The target is a bacterial transcription factor of the ArsR/SmtB metalloregulator family, from Pseudomonadota. Its sequence is: MAENAAQAAAFLKALSHQGRLMILCHLSNGERSVGELEGLLDMRQAAVSQMLARLREEGFVTNRRDGKVIYYRLKDENVSQVIGLLYKLFCEGQPAG

The binding site is largely helical, with adjoining loops and a short stretch of strand. The binder is an antibody Fv that starts as: VH: QVQLVQSGAEVKKPGSSVKVSCKASGYNATIPSMEWVRQAPGQGLEWMGIIYPKFGLIDYNQRFKGRVTITADESTSTAYMELSSLRSEDTAVYYCARPANREIDVMVLWGQGTLVTVSS VL: DIVMTQTPLSLSVTPGQPASISCRSSQSLLNEYGINLLHWYLQKPGQSPQLLIYEASNRLSGVPDRFSGSGSGTDFTLKISRVEAEDVGVYYCMQDLEFPLTFGQGTKLEIK

The predicted pose of the binder on its target:
Amino acid sequence: MAENAAQAAAFLKALSHQGRLMILCHLSNGERSVGELEGLLDMRQAAVSQMLARLREEGFVTNRRDGKVIYYRLKDENVSQVIGLLYKLFCEGQPAG
Amino acid sequence: QVQLVQSGAEVKKPGSSVKVSCKASGYNATIPSMEWVRQAPGQGLEWMGIIYPKFGLIDYNQRFKGRVTITADESTSTAYMELSSLRSEDTAVYYCARPANREIDVMVLWGQGTLVTVSS
Amino acid sequence: DIVMTQTPLSLSVTPGQPASISCRSSQSLLNEYGINLLHWYLQKPGQSPQLLIYEASNRLSGVPDRFSGSGSGTDFTLKISRVEAEDVGVYYCMQDLEFPLTFGQGTKLEIK
């Protein structure tokens, strides 16, 4: 019981970052490359790459290589369910313009 | 025309802290990022870190690990860089810089620089 | 960290003659779109740095056309076709492919 609570607390603590949450929300609908996220967030490649590296280290995303391009996606179903809920609560229904 | 105006020169003792401000003014004062670069006398340029206020993203050069804090106040269009536990080798000119527009997303606009002198 | 190496570190040029500065990175600076994330800055005496060339070869508006950038991957060159007195200062290459952003050591250009 205490082990599960500590694990959940660490998971939530890692999500307490606005930029990381923005990336994870964009991955809710499928995989994206660094370049696609750069355009969606209007941020430099270096900044997006750094956030993705941290998210991968923390177990929120995984990647695959397709030639010179690296695509990222949510790590697993548990991550997808949590992020999907956050997306529904905070991101869905945002004005298009 | 956006302009970056930094706070004035400072003389500090070793072990103290300094906080340099960088205020953006003009038509396009709200730019999504601000970077800090320093230059010791007679030396090259050294990147210190960046803040993206809208996203809460802050990243630091590991060479300054634990000693640098970068913040921003969007309501005043002002960014701050604080360097703690000052040493004599921290004597340098400190610059803020940011993109001029969204199309060229590199450091285009630079502040005038703030000389920080660390001496006993 | 990506190491940026400039050569030469100092250059003395007769007015009207060409100058060339090389920058080499420890890894490729090409992104997934084939864009080289390498930029050139000039710091004139007593001034803040100013951007000359972005993304290896694009001249910033207002920069004279005697300045040109070329190269790809790990090897880049800044050329000045005819050096003028106003070109004196220290030239830096910089990469922004990944954090920390890193500069070359600088190339000091002087008029002979």

On the target, Met43, Ala47 and Met51 offer a nonpolar surface, Glu38 and Asp42 carry negative charge, and Arg44 and Gln45 present long polar side chains. Antibody residues are labelled heavy-chain or light-chain and numbered sequentially along each chain; unlabelled residues belong to the target. All structures and effects on binding described here are computed predictions, not measurements.

Trial 1 combines heavy-chain Phe55→Glu and Leu57→Phe with light-chain Leu37→His, and is predicted to be helpful. Heavy-chain Glu55 keeps the backbone hydrogen bond to Gly19 but gives up contact with Leu41. The larger ring of heavy-chain Phe57 covers Met43, Ala47 and Met51, as leucine does, and also reaches Gln50. Light-chain His37 turns simple packing against Gln45 into a hydrogen bond, although the light chain loses contacts with Ser33 and Gln50. No single mutation can take the credit, and all three enter the parent sequence, the best design so far, against which the next trial is judged.

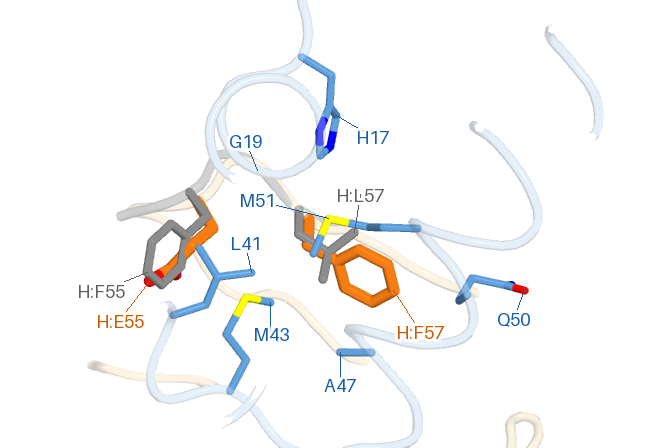
Heavy-chain Phe55→Glu and Leu57→Phe near Gly19, Met43 and Gln50, with old side chains gray, new ones orange and target residues blue. Here and below, any dashes link polar atoms that lie close in one sampled model; some don't hold up in repeat predictions, and the text doesn't count them.

Trial 2 pairs heavy-chain Phe57→Ile with light-chain Phe99→Leu, a combination predicted to be very harmful. In the parent sequence both rings rest on the helix that carries Ala47. Smaller aliphatic side chains may cover it poorly, but the variant yields no reliable model of the complex in which to check.

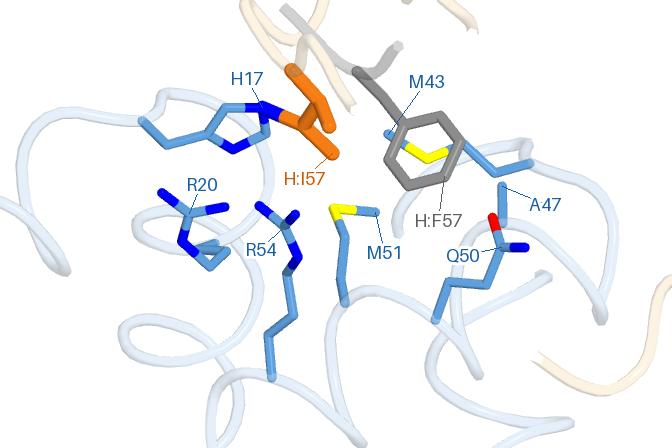
Heavy-chain Phe57→Ile near Met43, Ala47 and Met51.

Heavy-chain Glu55→Pro, in trial 3, is predicted to be harmless but brings no gain, so glutamate stays. Proline loses contact with Met22 while preserving the Met43 contact and the bond to Gly19. That bond joins two backbones, which probably explains its tolerance of such different side chains.

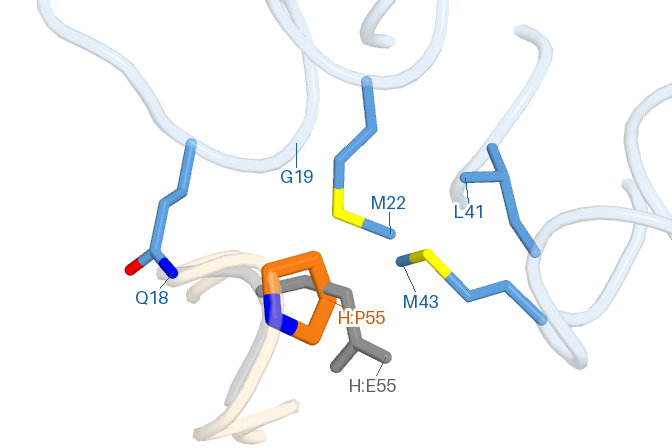
Heavy-chain Glu55→Pro beside Gly19, Met22 and Met43.

In trial 4, heavy-chain Tyr52→Trp is predicted to be severely harmful. The tyrosine lies against Met43 and Ala47 and hydrogen-bonds to the Arg44 backbone. With tryptophan, the antibody cannot be placed with confidence, perhaps because the indole is too bulky and lacks the hydroxyl.

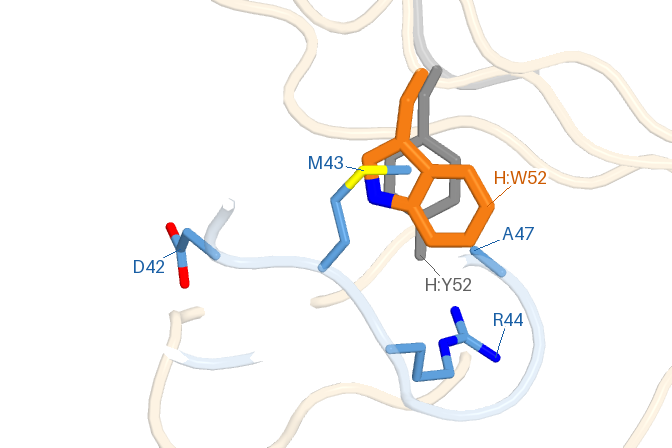
Heavy-chain Tyr52→Trp near Met43, Arg44 and Ala47.

Trial 5 makes heavy-chain Pro32→Lys, which is predicted to be helpful. Proline has no consistent contact with the target, whereas lysine hydrogen-bonds to the Leu41 backbone and lies along Asp42. A long, positive side chain plausibly suits this acidic edge. Light-chain Phe99 also gains contact with Arg44, and the lysine joins the parent sequence.

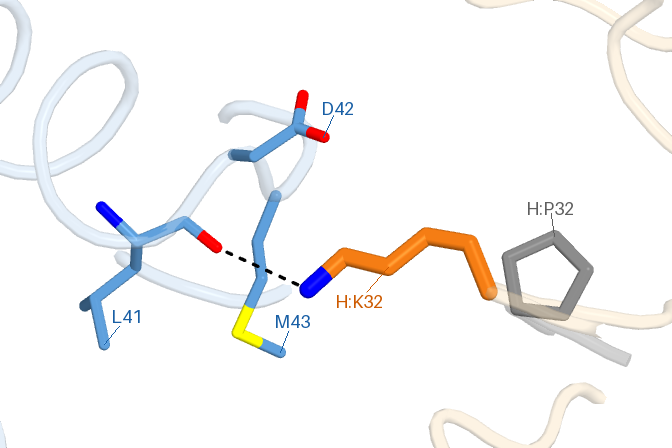
Heavy-chain Pro32→Lys beside Leu41 and Asp42.

Light-chain Glu32→Gln, the mutation in trial 6, is predicted to be harmless, with no advantage, and is not kept. Glutamate rests against Lys68, while glutamine only grazes that residue, Val34, Val69 and Ile70. The negative charge here appears to contribute little.

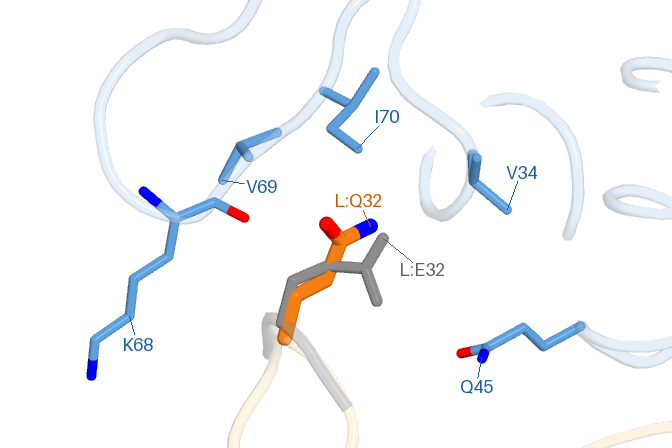
Light-chain Glu32→Gln near Val34, Lys68 and Val69.

Trial 7 joins heavy-chain Phe57→Leu to light-chain Phe99→Arg and is predicted to be very harmful. No dependable complex emerges. Leucine is accommodated in the starting design, so suspicion falls on the arginine, which would put a positive charge where a ring meets Arg44, Ala46 and Ala47. The trial does not separate the two effects, however.

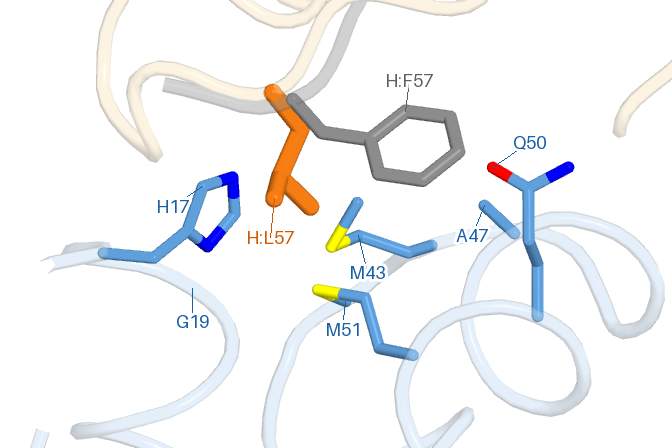
Heavy-chain Phe57→Leu, overlaid on the parent complex near Met43, Ala47 and Met51.

In trial 8, heavy-chain Arg102→Tyr and light-chain Phe99→Tyr are together predicted to be strongly harmful. The heavy-chain tyrosine forfeits arginine's salt bridge to Asp42 and finds no steady contact in return. The light-chain tyrosine holds Ala46 and Ala47 but loses Arg44, and heavy-chain Lys32 loses its bond to Leu41. Any of these losses could contribute.

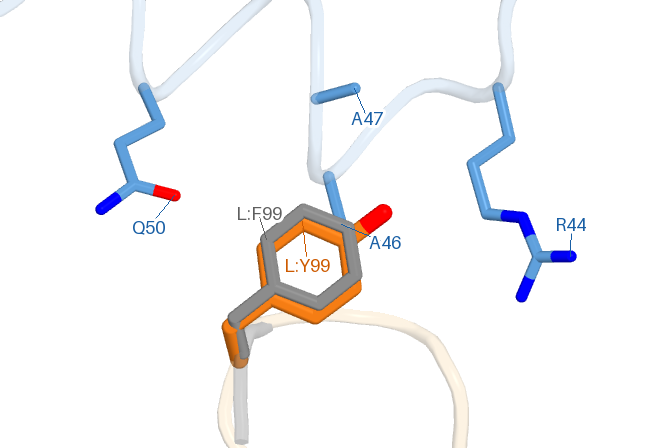
Light-chain Phe99→Tyr beside Arg44, Ala46 and Ala47.

Trial 9 introduces heavy-chain Lys32→His, Tyr52→Trp and Asp105→Trp, a set predicted to be severely harmful. All three original residues hydrogen-bond to the target backbone, at Leu41 or Arg44, and the variant has no trustworthy bound structure. Given trial 4, tryptophan at heavy-chain position 52 may be enough to explain the result, so little can be concluded about the other two.

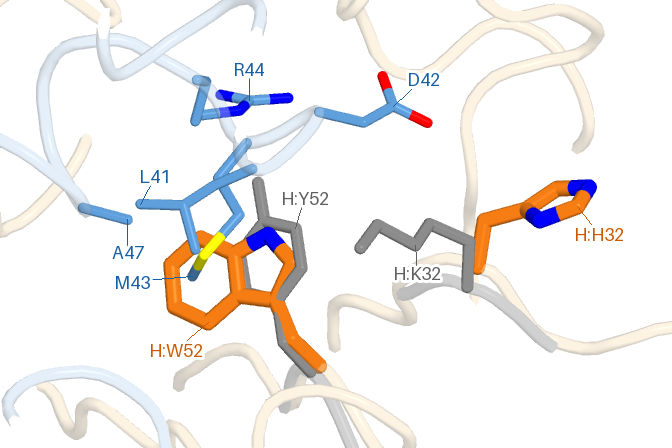
Heavy-chain Tyr52→Trp and Lys32→His, overlaid on the parent complex near Leu41, Met43 and Arg44.

Heavy-chain Phe57→Trp and Arg102→Tyr accompany light-chain Asp96→Ser in trial 10, and the result is predicted to be very harmful. Tryptophan keeps phenylalanine's contacts and adds His17, but the other mutations remove salt bridges to Asp42 and Arg44. Heavy-chain Lys32 trades its bond to Leu41 for a hydrogen bond and salt bridge with Asp42, apparently too little compensation.

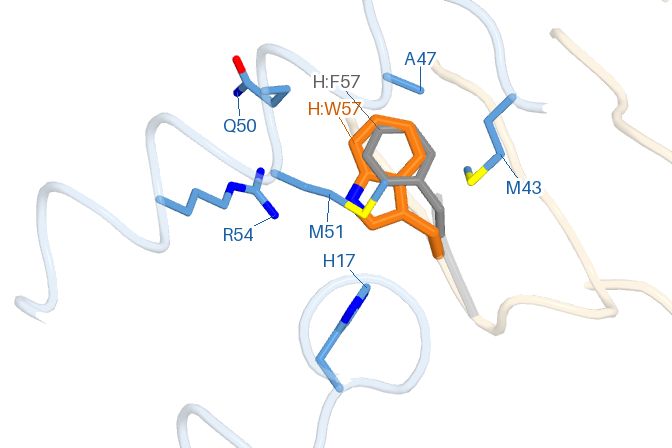
Heavy-chain Phe57→Trp near His17, Met43 and Met51.

Trial 11 couples heavy-chain Asp105→Tyr with light-chain Glu32→Asp; the pair is predicted to be helpful. The tyrosine retains a hydrogen bond from its backbone to Arg44 and spreads across Asp42 and Met43. The shorter light-chain aspartate only brushes Lys68 and its surroundings. Broader packing and removal of a negative charge near Asp42 are plausible causes, though neither mutation is tested alone. Both are carried forward.

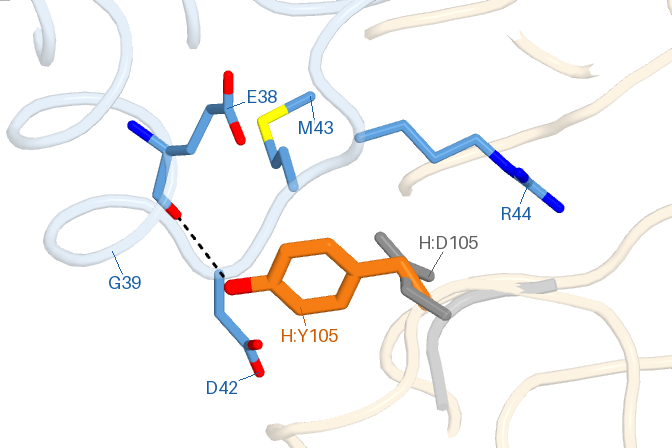
Heavy-chain Asp105→Tyr beside Asp42, Met43 and Arg44.

In trial 12, light-chain Asp96→Glu is predicted to be harmless but no better, leaving the parent sequence unchanged. Glutamate still lies against Arg44 without forming the salt bridge, and light-chain Tyr33 loses a hydrogen bond to Val34. The contacts do not explain why these losses cost so little.

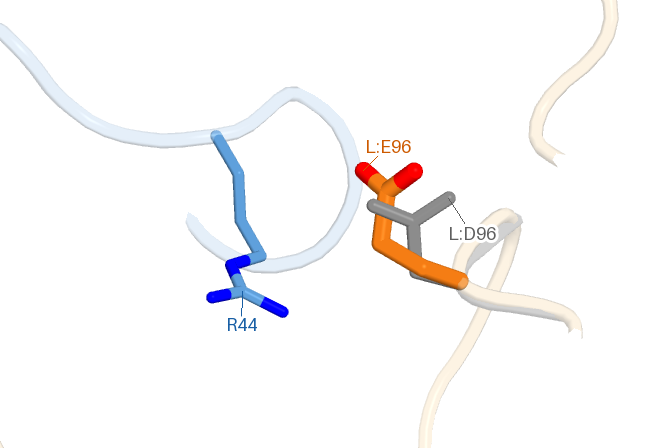
Light-chain Asp96→Glu beside Arg44.

Trial 13, heavy-chain Lys54→Gln with light-chain Tyr33→Ile, is predicted to be harmful. Lysine and glutamine both merely skim Gln18, so the light-chain mutation is the likelier cause. Tyrosine hydrogen-bonds to the Val34 backbone and covers Val34 and Val69, whereas isoleucine meets only Gly35. Light-chain Asp32 picks up bonds to the target backbone, but some packing on Met43, Arg44 and Gln45 is lost elsewhere.

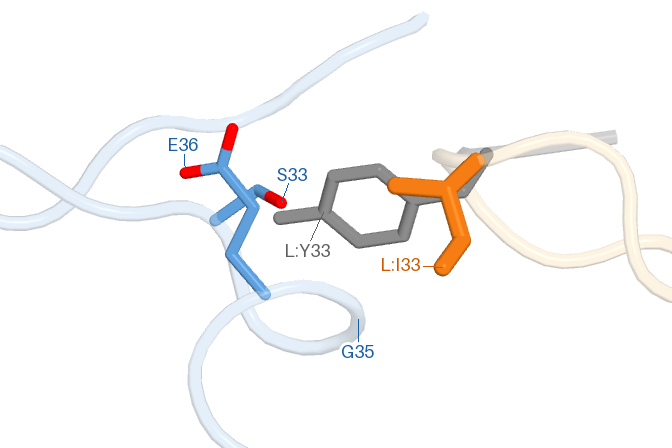
Light-chain Tyr33→Ile near Ser33 and Gly35, with the parent antibody overlaid on the variant complex.

Heavy-chain Tyr105→Arg, in trial 14, is predicted to be helpful. Arginine keeps the backbone-mediated bond to Arg44 and adds salt bridges to both Glu38 and Asp42, plus a hydrogen bond to the Glu38 backbone. The progression from negative aspartate through neutral tyrosine to positive arginine suggests that this position rewards charge complementarity. Arginine enters the parent sequence.

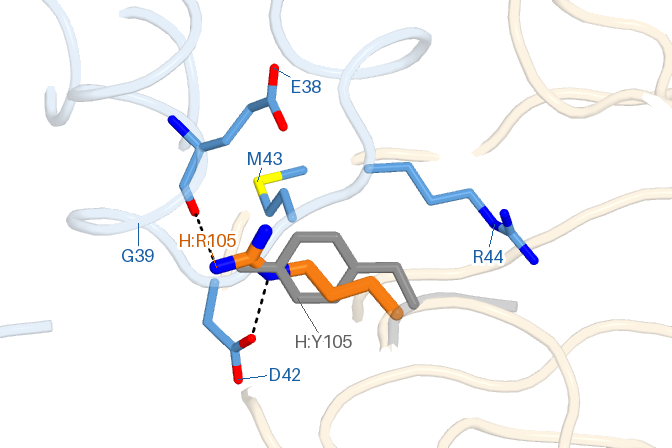
Heavy-chain Tyr105→Arg near Glu38, Asp42 and Arg44.

Trial 15 makes heavy-chain Arg102→Phe and Val106→Tyr, which together are predicted to be very harmful. Phenylalanine cannot reproduce arginine's salt bridge to Asp42 or its hydrogen bond to the Gly39 backbone, and tyrosine may crowd a spot where valine only just reaches Arg44. Both explanations are tentative, since the modelled complex is unreliable.

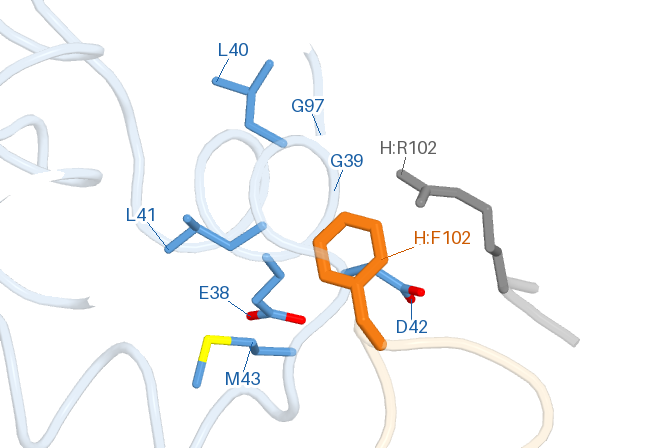
Heavy-chain Arg102→Phe, overlaid on the parent complex near Gly39 and Asp42.

In trial 16, heavy-chain Phe57→Tyr with light-chain Asp96→Lys is predicted to be severely harmful. The first adds a hydroxyl to a ring lying among Met43, Ala47 and Met51, and the second replaces a salt-bridge partner of Arg44 with a like charge. Either could disrupt the interface, and no convincing bound arrangement is available to distinguish them.

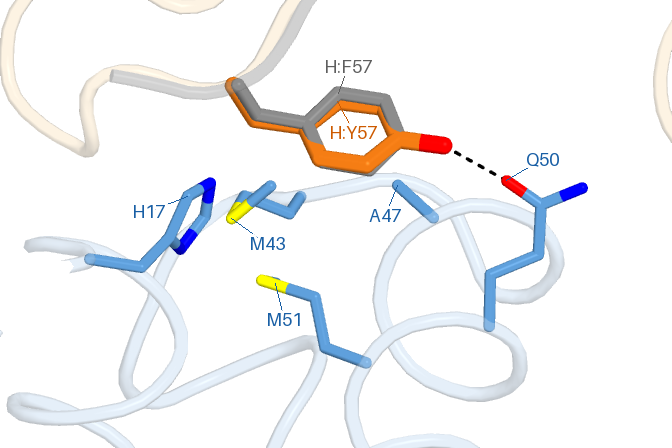
Heavy-chain Phe57→Tyr near Met43, Gln50 and Met51.

Trial 17 tests heavy-chain Val106→Ile, which is predicted to be harmless, without benefit, and is not retained. Both side chains sit at the fringe of Arg44. A few neighbouring contacts shift, but the extra carbon seems to find little to do.

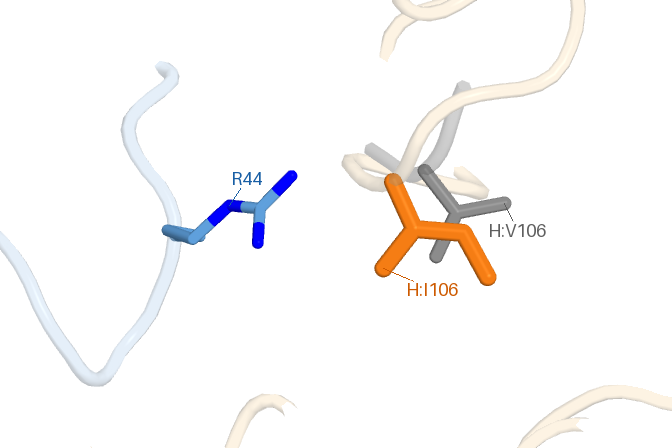
Heavy-chain Val106→Ile beside Arg44.

The best design overall is that of trial 14, which is predicted to bind far better than the start and has a confidently modelled interface. It carries heavy-chain Pro32→Lys, Phe55→Glu, Leu57→Phe and Asp105→Arg, with light-chain Glu32→Asp and Leu37→His. Its sequence is: VH: QVQLVQSGAEVKKPGSSVKVSCKASGYNATIKSMEWVRQAPGQGLEWMGIIYPKEGFIDYNQRFKGRVTITADESTSTAYMELSSLRSEDTAVYYCARPANREIRVMVLWGQGTLVTVSS VL: DIVMTQTPLSLSVTPGQPASISCRSSQSLLNDYGINHLHWYLQKPGQSPQLLIYEASNRLSGVPDRFSGSGSGTDFTLKISRVEAEDVGVYYCMQDLEFPLTFGQGTKLEIK

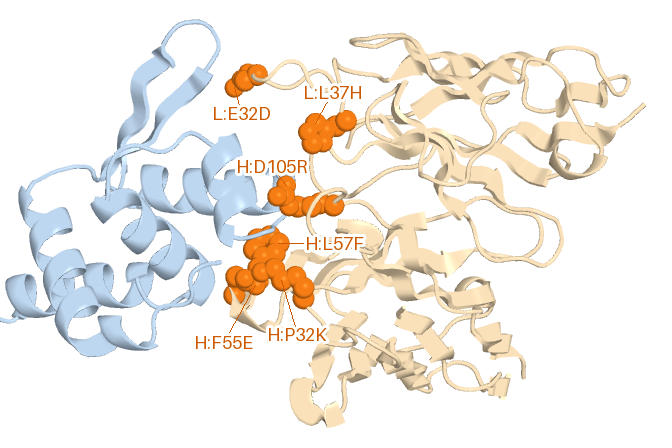
The final complex, with the target pale blue, the antibody pale orange and side chains that differ from the start as orange spheres.

For this target, the predictions favor long, positive side chains facing Glu38 and Asp42, supplied by heavy-chain Lys32, Arg102 and Arg105. Over the surface around Met43 and Ala47 they favor the rings of heavy-chain Tyr52 and Phe57 and light-chain Phe99, while light-chain Tyr33 offers both packing and hydrogen bonding at Val34. Arg44 is met by acidic heavy-chain Glu35 and light-chain Asp96, where glutamate also serves, and Gln45 by polar light-chain Asn31 and His37. Heavy-chain positions 55 and 106 and light-chain position 32 allow some variation.

The clearest substitution to avoid is tryptophan at heavy-chain position 52. The predictions also disfavor replacing heavy-chain Arg102 with an aromatic residue, altering either of those phenylalanines or light-chain Tyr33, and removing the acid at light-chain position 96, although these warnings rest on mutations made in combination.